The starting design was a 122-residue nanobody (VHH) directed at a transcriptional regulator from Burkholderiales, of which the sequence shown may be a single domain. All structures and binding outcomes here were computed, not measured.

Target: MTHPPIPEDLRRFVLTSVPSVPFLEALLLLRADPTQQWESAMLASRLYIRERVAGQLLSDLCKAGIAQPCDPPAAHCYRYEPVSEALRERIDRLADLYGRHLVEVTHLIHSSLERQAQQFADAFRLRKDE

Starting nanobody: QVQLVESGGGLVQAGASLRLSCAASGSSAGDNIILAGWYRQAPGKQRELVAAISISYGATNYADSVKGRFTISRDRAKNMVYLQMNSLKPEDTAVYYCNFIFDENLRLVYSWGQGTQVTVSS

Modelled complex:
């Protein structure tokens, strides 16, 4: 049985912006409760990972524009707030895709050849003359 | 190294229930499992995904043919994955394989069980 293809824009989003399954699952946890304020220990407990790893995931989500510091700000506290509606919509579509095609998305995240090809394609646009 | 053992298969009448279990063992079995799943293969057919679950997050995915009848679950403390199969049909007759997917140094590593036979008679 063939699975539906992953839409090209979501494939590119995963290959450029979703570095690992723990990153994606942290993202999805925060998205599920946008008003919940997450600190490293809480995320670590929920995902069964070490606290230092959870702290790095929260920081990376923030750098990616997916999470924002808590309001009021506190050290190592973040909540779901994508920086743009376009990003929010892509995340919503990815969440649906993950829930329908769990194995396929996991494979894509770990596809080293496809990541290398995407990185090359993005870099290639800077070359005009041959 | 991780080894998987399935159990709970057998011969049942249509409409019955079975519960499959998959136990993972080995020194690293619990630390880096990211997905588990149940696959099945009937004679002359390709292996197909029945159900999958993300170990940490708990997201689940089912084949359309089993939605509403089968439930995948896990016990993280015991490194166990289960498939509750209700309202079994003759079309569910197959060898059922469990699968664990591990992240080893940013590489996916697959571990498969030997399979357990499920036979559903009308």
């Amino acid at each position: 049985m063939t699975h539906p293809p992953i839409p090209e824009d979501l494939r590119r989003f995963v290959l450029t912006s979703v570095p690992s399954v723990p990153f994606l699952e942290a993202l999805l946890l925060l998205r599920a409760d946008p008003t919940q304020q997450w600190e490293s220990a809480m995320l670590a407990s929920r995902l069964y990972i070490r606290e230092r790893v959870a702290g790095q995931l929260l920081s990376d989500l923030c750098k990616a524009g997916i999470a924002q510091p808590c309001d009021p700000p506190a050290a190592h506290c973040y909540r779901y707030e994508p920086v743009s509606e376009a990003l929010r919509e892509r995340i919503d579509r990815l969440a649906d895709l993950y829930g329908r095609h769990l194995v396929e998305v996991t494979h894509l995240i770990h596809s080293s050849l496809e990541r290398q090809a995407q990185q090359f394609a993005d870099a290639f646009r800077l070359r005009k003359d041959e | 190294q991780v080894q998987l053992v399935e159990s709970g298969g057998g011969l049942v009448q249509a409409g019955a229930s079975l519960r499959l279990s998959c136990a993972a063992s080995g020194s690293s079995a619990g630390d880096n499992i990211i997905l588990a799943g149940w696959y099945r293969q009937a004679p002359g057919k390709q292996r197909e995904l029945v159900a999958a679950i993300s170990i940490s997050y708990g997201a689940t995915n089912y084949a359309d043919s089993v939605k509403g009848r089968f439930t995948i679950s896990r016990d993280r403390a015991k490194n166990m994955v289960y498939l509750q199969m209700n309202s079994l049909k003759p079309e569910d007759t197959a060898v059922y394989y469990c699968n664990f997917i591990f992240d080893e140094n940013l590489r996916l590593v697959y571990s498969w069980g030997q399979g357990t036979q499920v036979t559903v008679s009308s």

Numbering runs sequentially along each chain and follows no antibody scheme. The nanobody sat on a largely helical surface. In CDR1, Ile34 touched the target's Val21, and Leu35 lay against Leu102, Val103 and Thr106. In CDR2, Tyr57 covered the target's Glu25, Leu28 and Leu29, while Ser54 hydrogen-bonded to Glu25, and Ser56 and Asn61 to the backbones of Leu47 and Arg100, respectively. Framework Arg76 rested on the target's Tyr48. From CDR3, Leu108 met the target's Thr106, His107 and His110, and Tyr110 hydrogen-bonded to His107.

## Variant 1: I33F

Following I33F, the nanobody was predicted to bind more tightly. Neither isoleucine nor phenylalanine at this CDR1 position touched the target consistently, so contacts did not explain the gain. The larger ring may have helped shape the loop. This variant became the baseline.

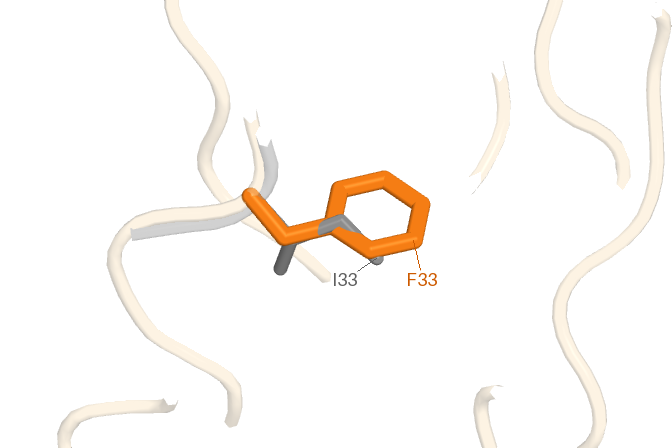
I33F, with the old binder laid onto the new pose and no target residue near enough to draw; close-ups show old side chains in gray, new ones in orange and target residues in blue. The close-ups each come from a single predicted structure, whose polar contacts are dashed; only those that persist from model to model count as bonds in the text.

## Variant 2: L35I/L108F

With L35I/L108F, predicted affinity fell sharply. Ile35 kept leucine's partners on the target. Phe108 still met the target's His107 and His110 and added Thr106, but lost a backbone hydrogen bond to Glu114. Both mutations preserved hydrophobicity, so shape may have mattered, though neither could be blamed alone. The pair was dropped.

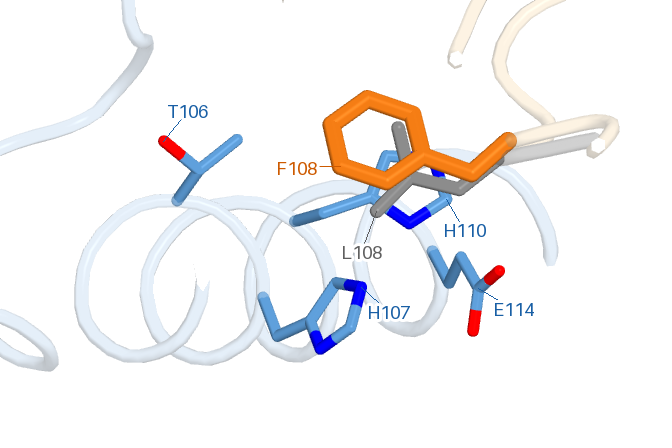
L108F beside the target's Thr106, His107, His110 and Glu114.

## Variant 3: D103E

The modeled complex suggested that D103E left binding about the same as the baseline's. Either acid at this CDR3 position lay against the target's His110, so the extra methylene apparently added little. Asp103 was retained.

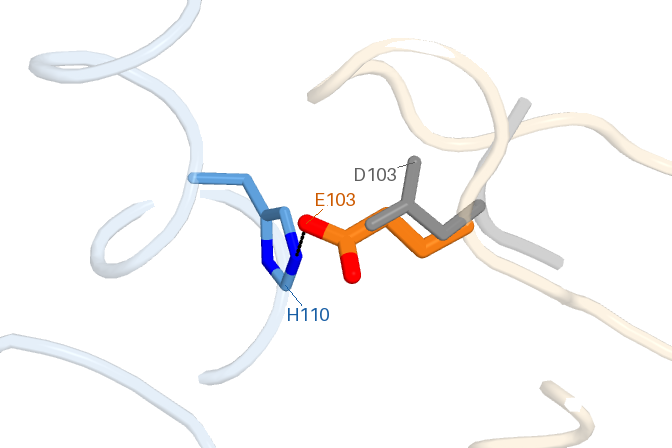
D103E beside the target's His110.

## Variant 4: L35Y/L108N

Swapping in L35Y/L108N produced a much weaker predicted binder. Tyr35 hydrogen-bonded to the target's His107 but left Leu102, and the polar Asn108 made no lasting contact. The nanobody's Tyr110 also lost His107. New contacts, from its Leu49 to the target's Val103 and its Tyr57 backbone to Glu25, apparently could not offset the lost packing. The baseline stood.

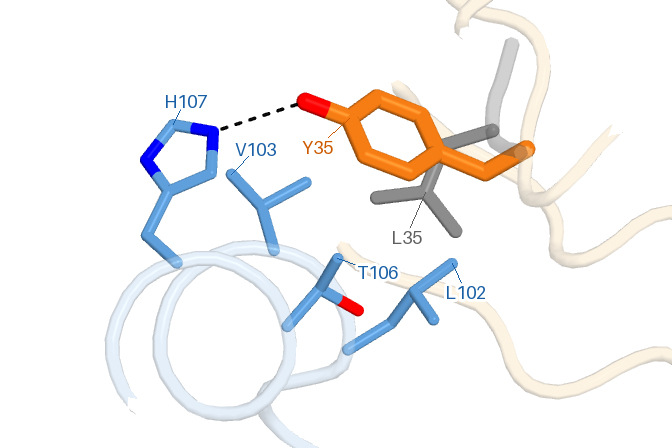
L35Y among the target's Leu102, Val103, Thr106 and His107.

## Variant 5: S56G/A59I

Predicted binding under S56G/A59I was improved. In CDR2, Ala59 had touched only the target's Tyr98, whereas the larger Ile59 also reached Leu102, which the nanobody's Ser54 now left. Gly56 gave up serine's hydrogen bond to the target's Leu47, but the nanobody gained others, from the Tyr57 backbone to Glu25 and from Arg76 to the Arg46 backbone. Fuller hydrophobic packing, a loop freer to settle, or both could have been responsible. Both mutations joined I33F in the baseline.

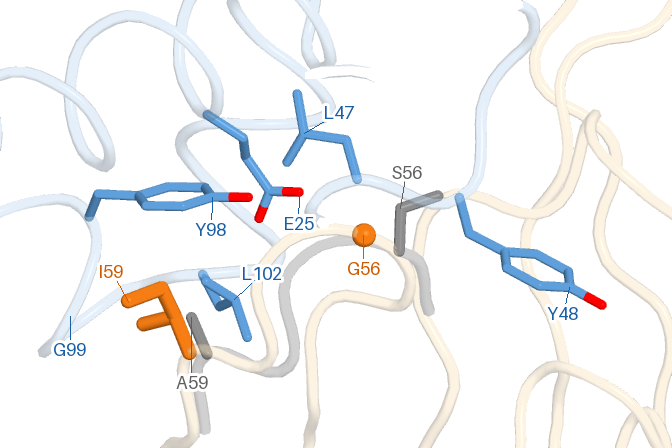
S56G/A59I with the target's Glu25, Leu47, Tyr48, Tyr98, Gly99 and Leu102.

## Variant 6: I59L

The thing to know about I59L is that it weakened the predicted interaction. Leu59 kept the target's Tyr98 but lost Leu102. Leucine and isoleucine are the same size, so branching close to the backbone probably let isoleucine reach both. Ile59 stayed.

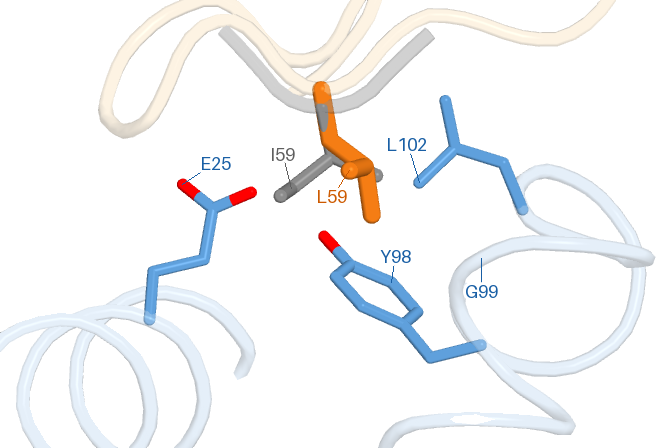
I59L near the target's Glu25, Tyr98, Gly99 and Leu102.

## Variant 7: I53S/Y110L

Following I53S/Y110L, the nanobody was expected to bind far less tightly. CDR2 position 53 only grazed the target's Leu102 with either side chain. Leu110 lost tyrosine's packing and hydrogen bond with the target's His107, and Ile59 slipped off Leu102, although the Gly56 backbone gained a bond to Glu25. Removing Ile53 may have undermined CDR2, but the two mutations were not separated. Neither was kept.

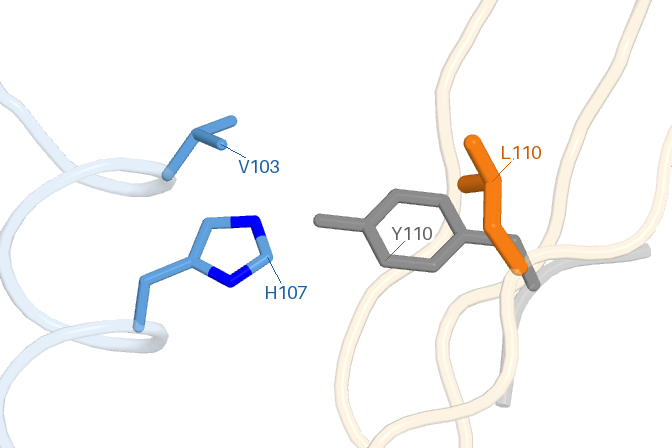
Y110L near the target's Val103 and His107.

## Variant 8: Y57R/Y110M

With Y57R/Y110M, computed affinity dropped steeply. The mutations removed the aromatic rings that had lain on the target's Leu28 and Leu29 and on His107. No reliable pose emerged, so the new contacts could not be judged, and the baseline was unchanged.

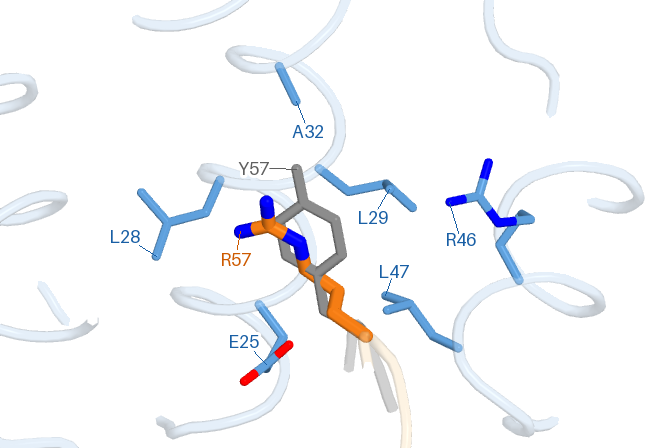
Y57R with the target's Glu25, Leu28, Leu29, Ala32, Arg46 and Leu47.

## Variant 9: Y57R

The model suggested that Y57R alone loosened binding greatly. Arg57 kept the backbone bond to the target's Glu25 and still lay on Glu25, Leu28 and Leu29, while Ile59 lost the target's Leu102. A flexible, charged side chain probably covered the leucines less well than a flat ring, even with an acid nearby. Tyr57 was retained.

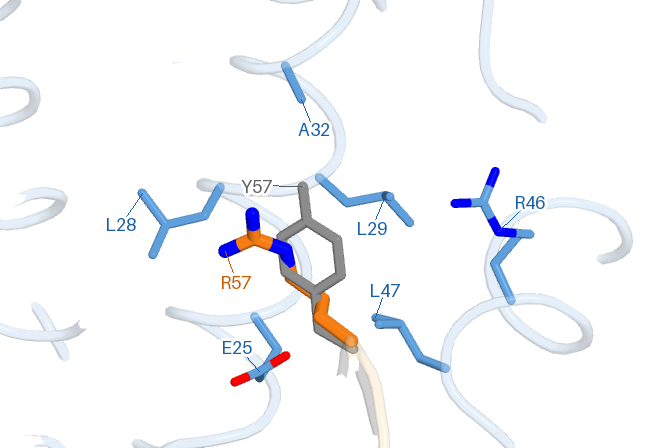
Y57R on its own, with the target's Glu25, Leu28, Leu29, Ala32, Arg46 and Leu47.

## Variant 10: D31A/L35K

Swapping in D31A/L35K left a far weaker binder in the prediction, which yielded no trustworthy pose. CDR1's Asp31 had only brushed the target's Tyr48 and Arg50, while Leu35 had sat on Leu102, Val103 and Thr106. Putting a charge on that largely nonpolar patch was a plausible, unproven cause. The variant was discarded.

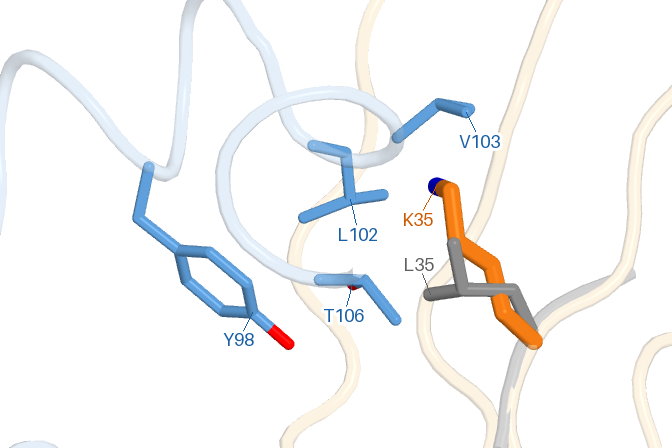
L35K, laid onto the earlier design's pose, with the target's Tyr98, Leu102, Val103 and Thr106.

## Variant 11: Y57G/D103N

Modeled binding under Y57G/D103N was severely impaired. Gly57 had no side chain to cover the target's Leu28 and Leu29, and its backbone bond to Glu25 vanished. The nanobody's Ile59, Arg76 and Tyr110 also lost contacts. Asn103 settled against the target's His110 and Ile55 against Glu25, but these were probably poor substitutes for the ring. The baseline stood.

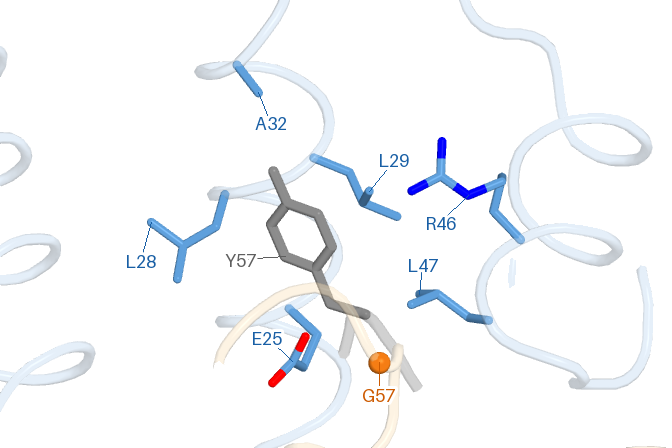
Y57G with the target's Glu25, Leu28, Leu29, Ala32, Arg46 and Leu47.

## Variant 12: G56E/L108I

The main point about G56E/L108I is that it greatly weakened the computed interaction. No dependable pose was found. Glu56 may have been repelled by the target's Glu25, or Ile108 may have fitted His107 and His110 less well than leucine. Neither mutation was carried forward.

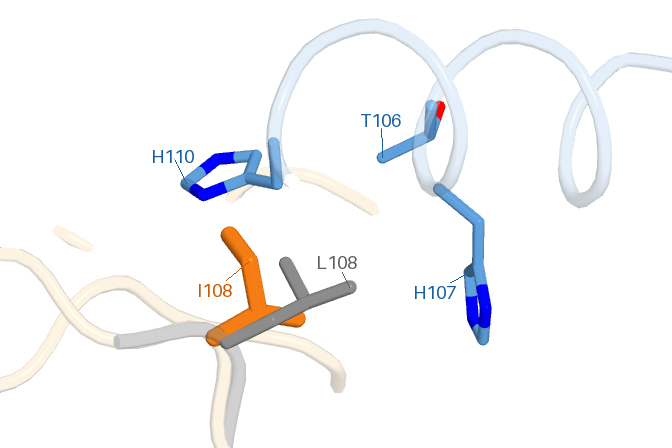
L108I, laid onto the earlier design's pose, with the target's Thr106, His107 and His110.

## Variant 13: L106G/Y110D

Following L106G/Y110D, tighter binding was predicted. CDR3 position 106 had no stable contact before or after, and Asp110 only skimmed the target's His107, giving up tyrosine's packing and hydrogen bond. These contacts did not account for the gain. Glycine may have eased the loop's turn, or the acid may have suited the nearby histidines. Both mutations entered the baseline.

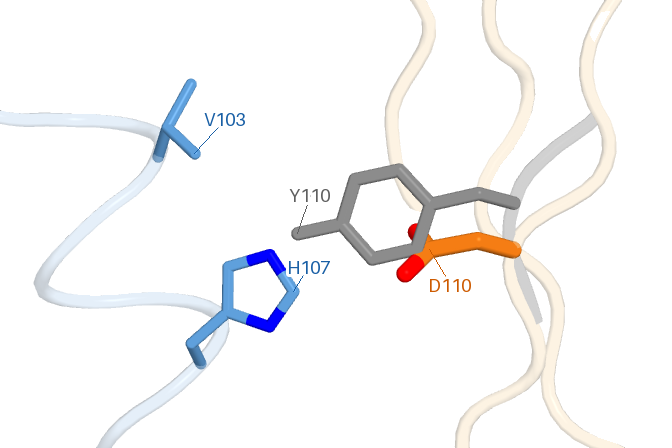
Y110D near the target's Val103 and His107.

## Variant 14: G56S/D110R

With G56S/D110R, expected affinity fell a long way. Ser56 regained its hydrogen bond to the target's Leu47 backbone, and Arg110 lay against His107. However, the bonds from Tyr57 to the target's Glu25 and from Arg76 to its Arg46, which had appeared alongside Gly56, were lost. Either a shifted CDR2 or the charge reversal could have been costly. Both mutations were dropped.

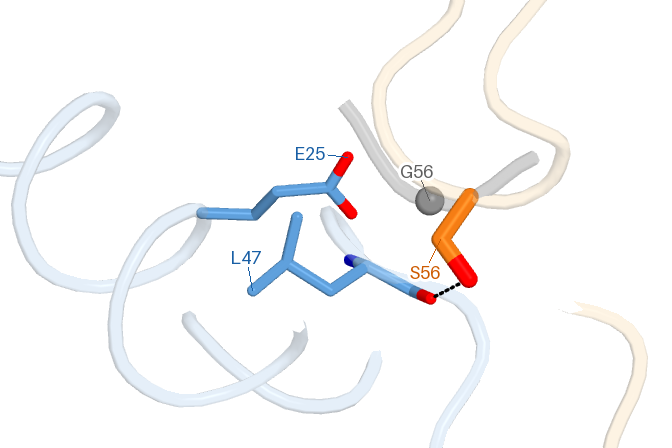
G56S beside the target's Glu25 and Leu47.

## Variant 15: D31N/G56R

The modeled complex indicated that D31N/G56R loosened binding substantially. In this baseline, Asp31 formed a salt bridge with the target's Arg50, which neutral Asn31 could not keep. Arg56 made its own salt bridge with the target's Glu25 and bonded to the Leu47 backbone, but Ser54 and Tyr57 lost their hydrogen bonds to Glu25. The new ion pair seemed to displace existing interactions, though the mutations' effects were not separated. The baseline stayed.

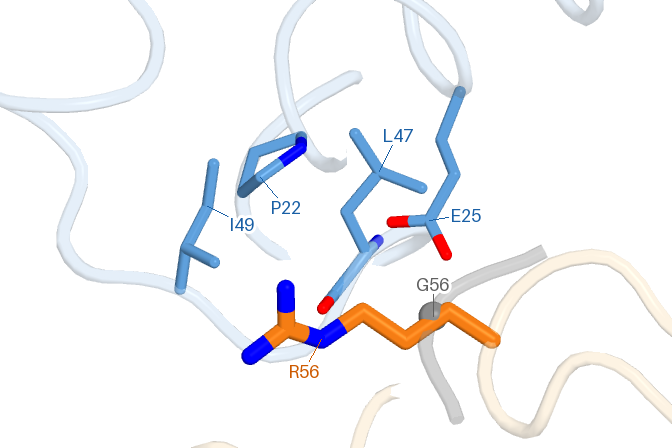
G56R with the target's Pro22, Glu25, Leu47 and Ile49.

## The final design

The best design was variant 13, carrying I33F/S56G/A59I/L106G/Y110D. It was predicted to bind far better than the starting nanobody, with a confidently modeled interface.

Final nanobody: QVQLVESGGGLVQAGASLRLSCAASGSSAGDNFILAGWYRQAPGKQRELVAAISIGYGITNYADSVKGRFTISRDRAKNMVYLQMNSLKPEDTAVYYCNFIFDENGRLVDSWGQGTQVTVSS

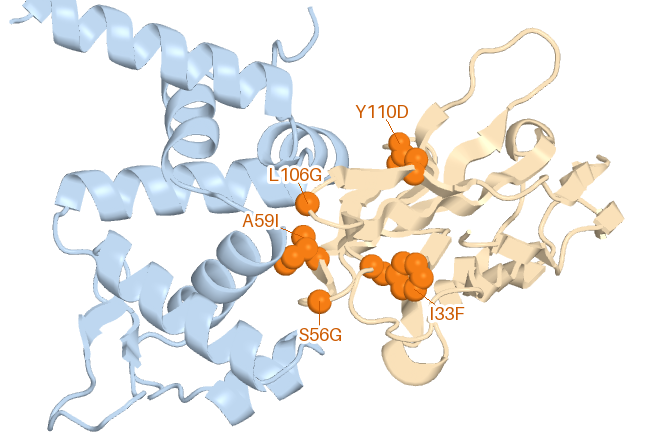
The final complex, with the target in pale blue, the nanobody in pale orange and side chains that differ from the start as orange spheres.

The predictions favored well-shaped nonpolar and aromatic side chains on the target's helices. The clearest cases were Tyr57 over the target's Leu28 and Leu29, and Ile59 spanning Tyr98 and Leu102, since a single mutation at either cost predicted affinity. Leu35 on the target's Leu102, Val103 and Thr106, and Leu108 on its His107 and His110, also looked worth keeping, although they were only changed in pairs.

Polar support came from Ser54 and the Tyr57 backbone at the target's Glu25, Asp31 at Arg50, and Asn61 and Arg76 at the target's backbone. The predictions preferred Phe33 despite its lack of steady contact and, with evidence only from paired mutations, glycine at nanobody positions 56 and 106 and aspartate at 110. They argued against charges on the hydrophobic patches, side chains at position 56, and assuming that leucine and isoleucine are interchangeable.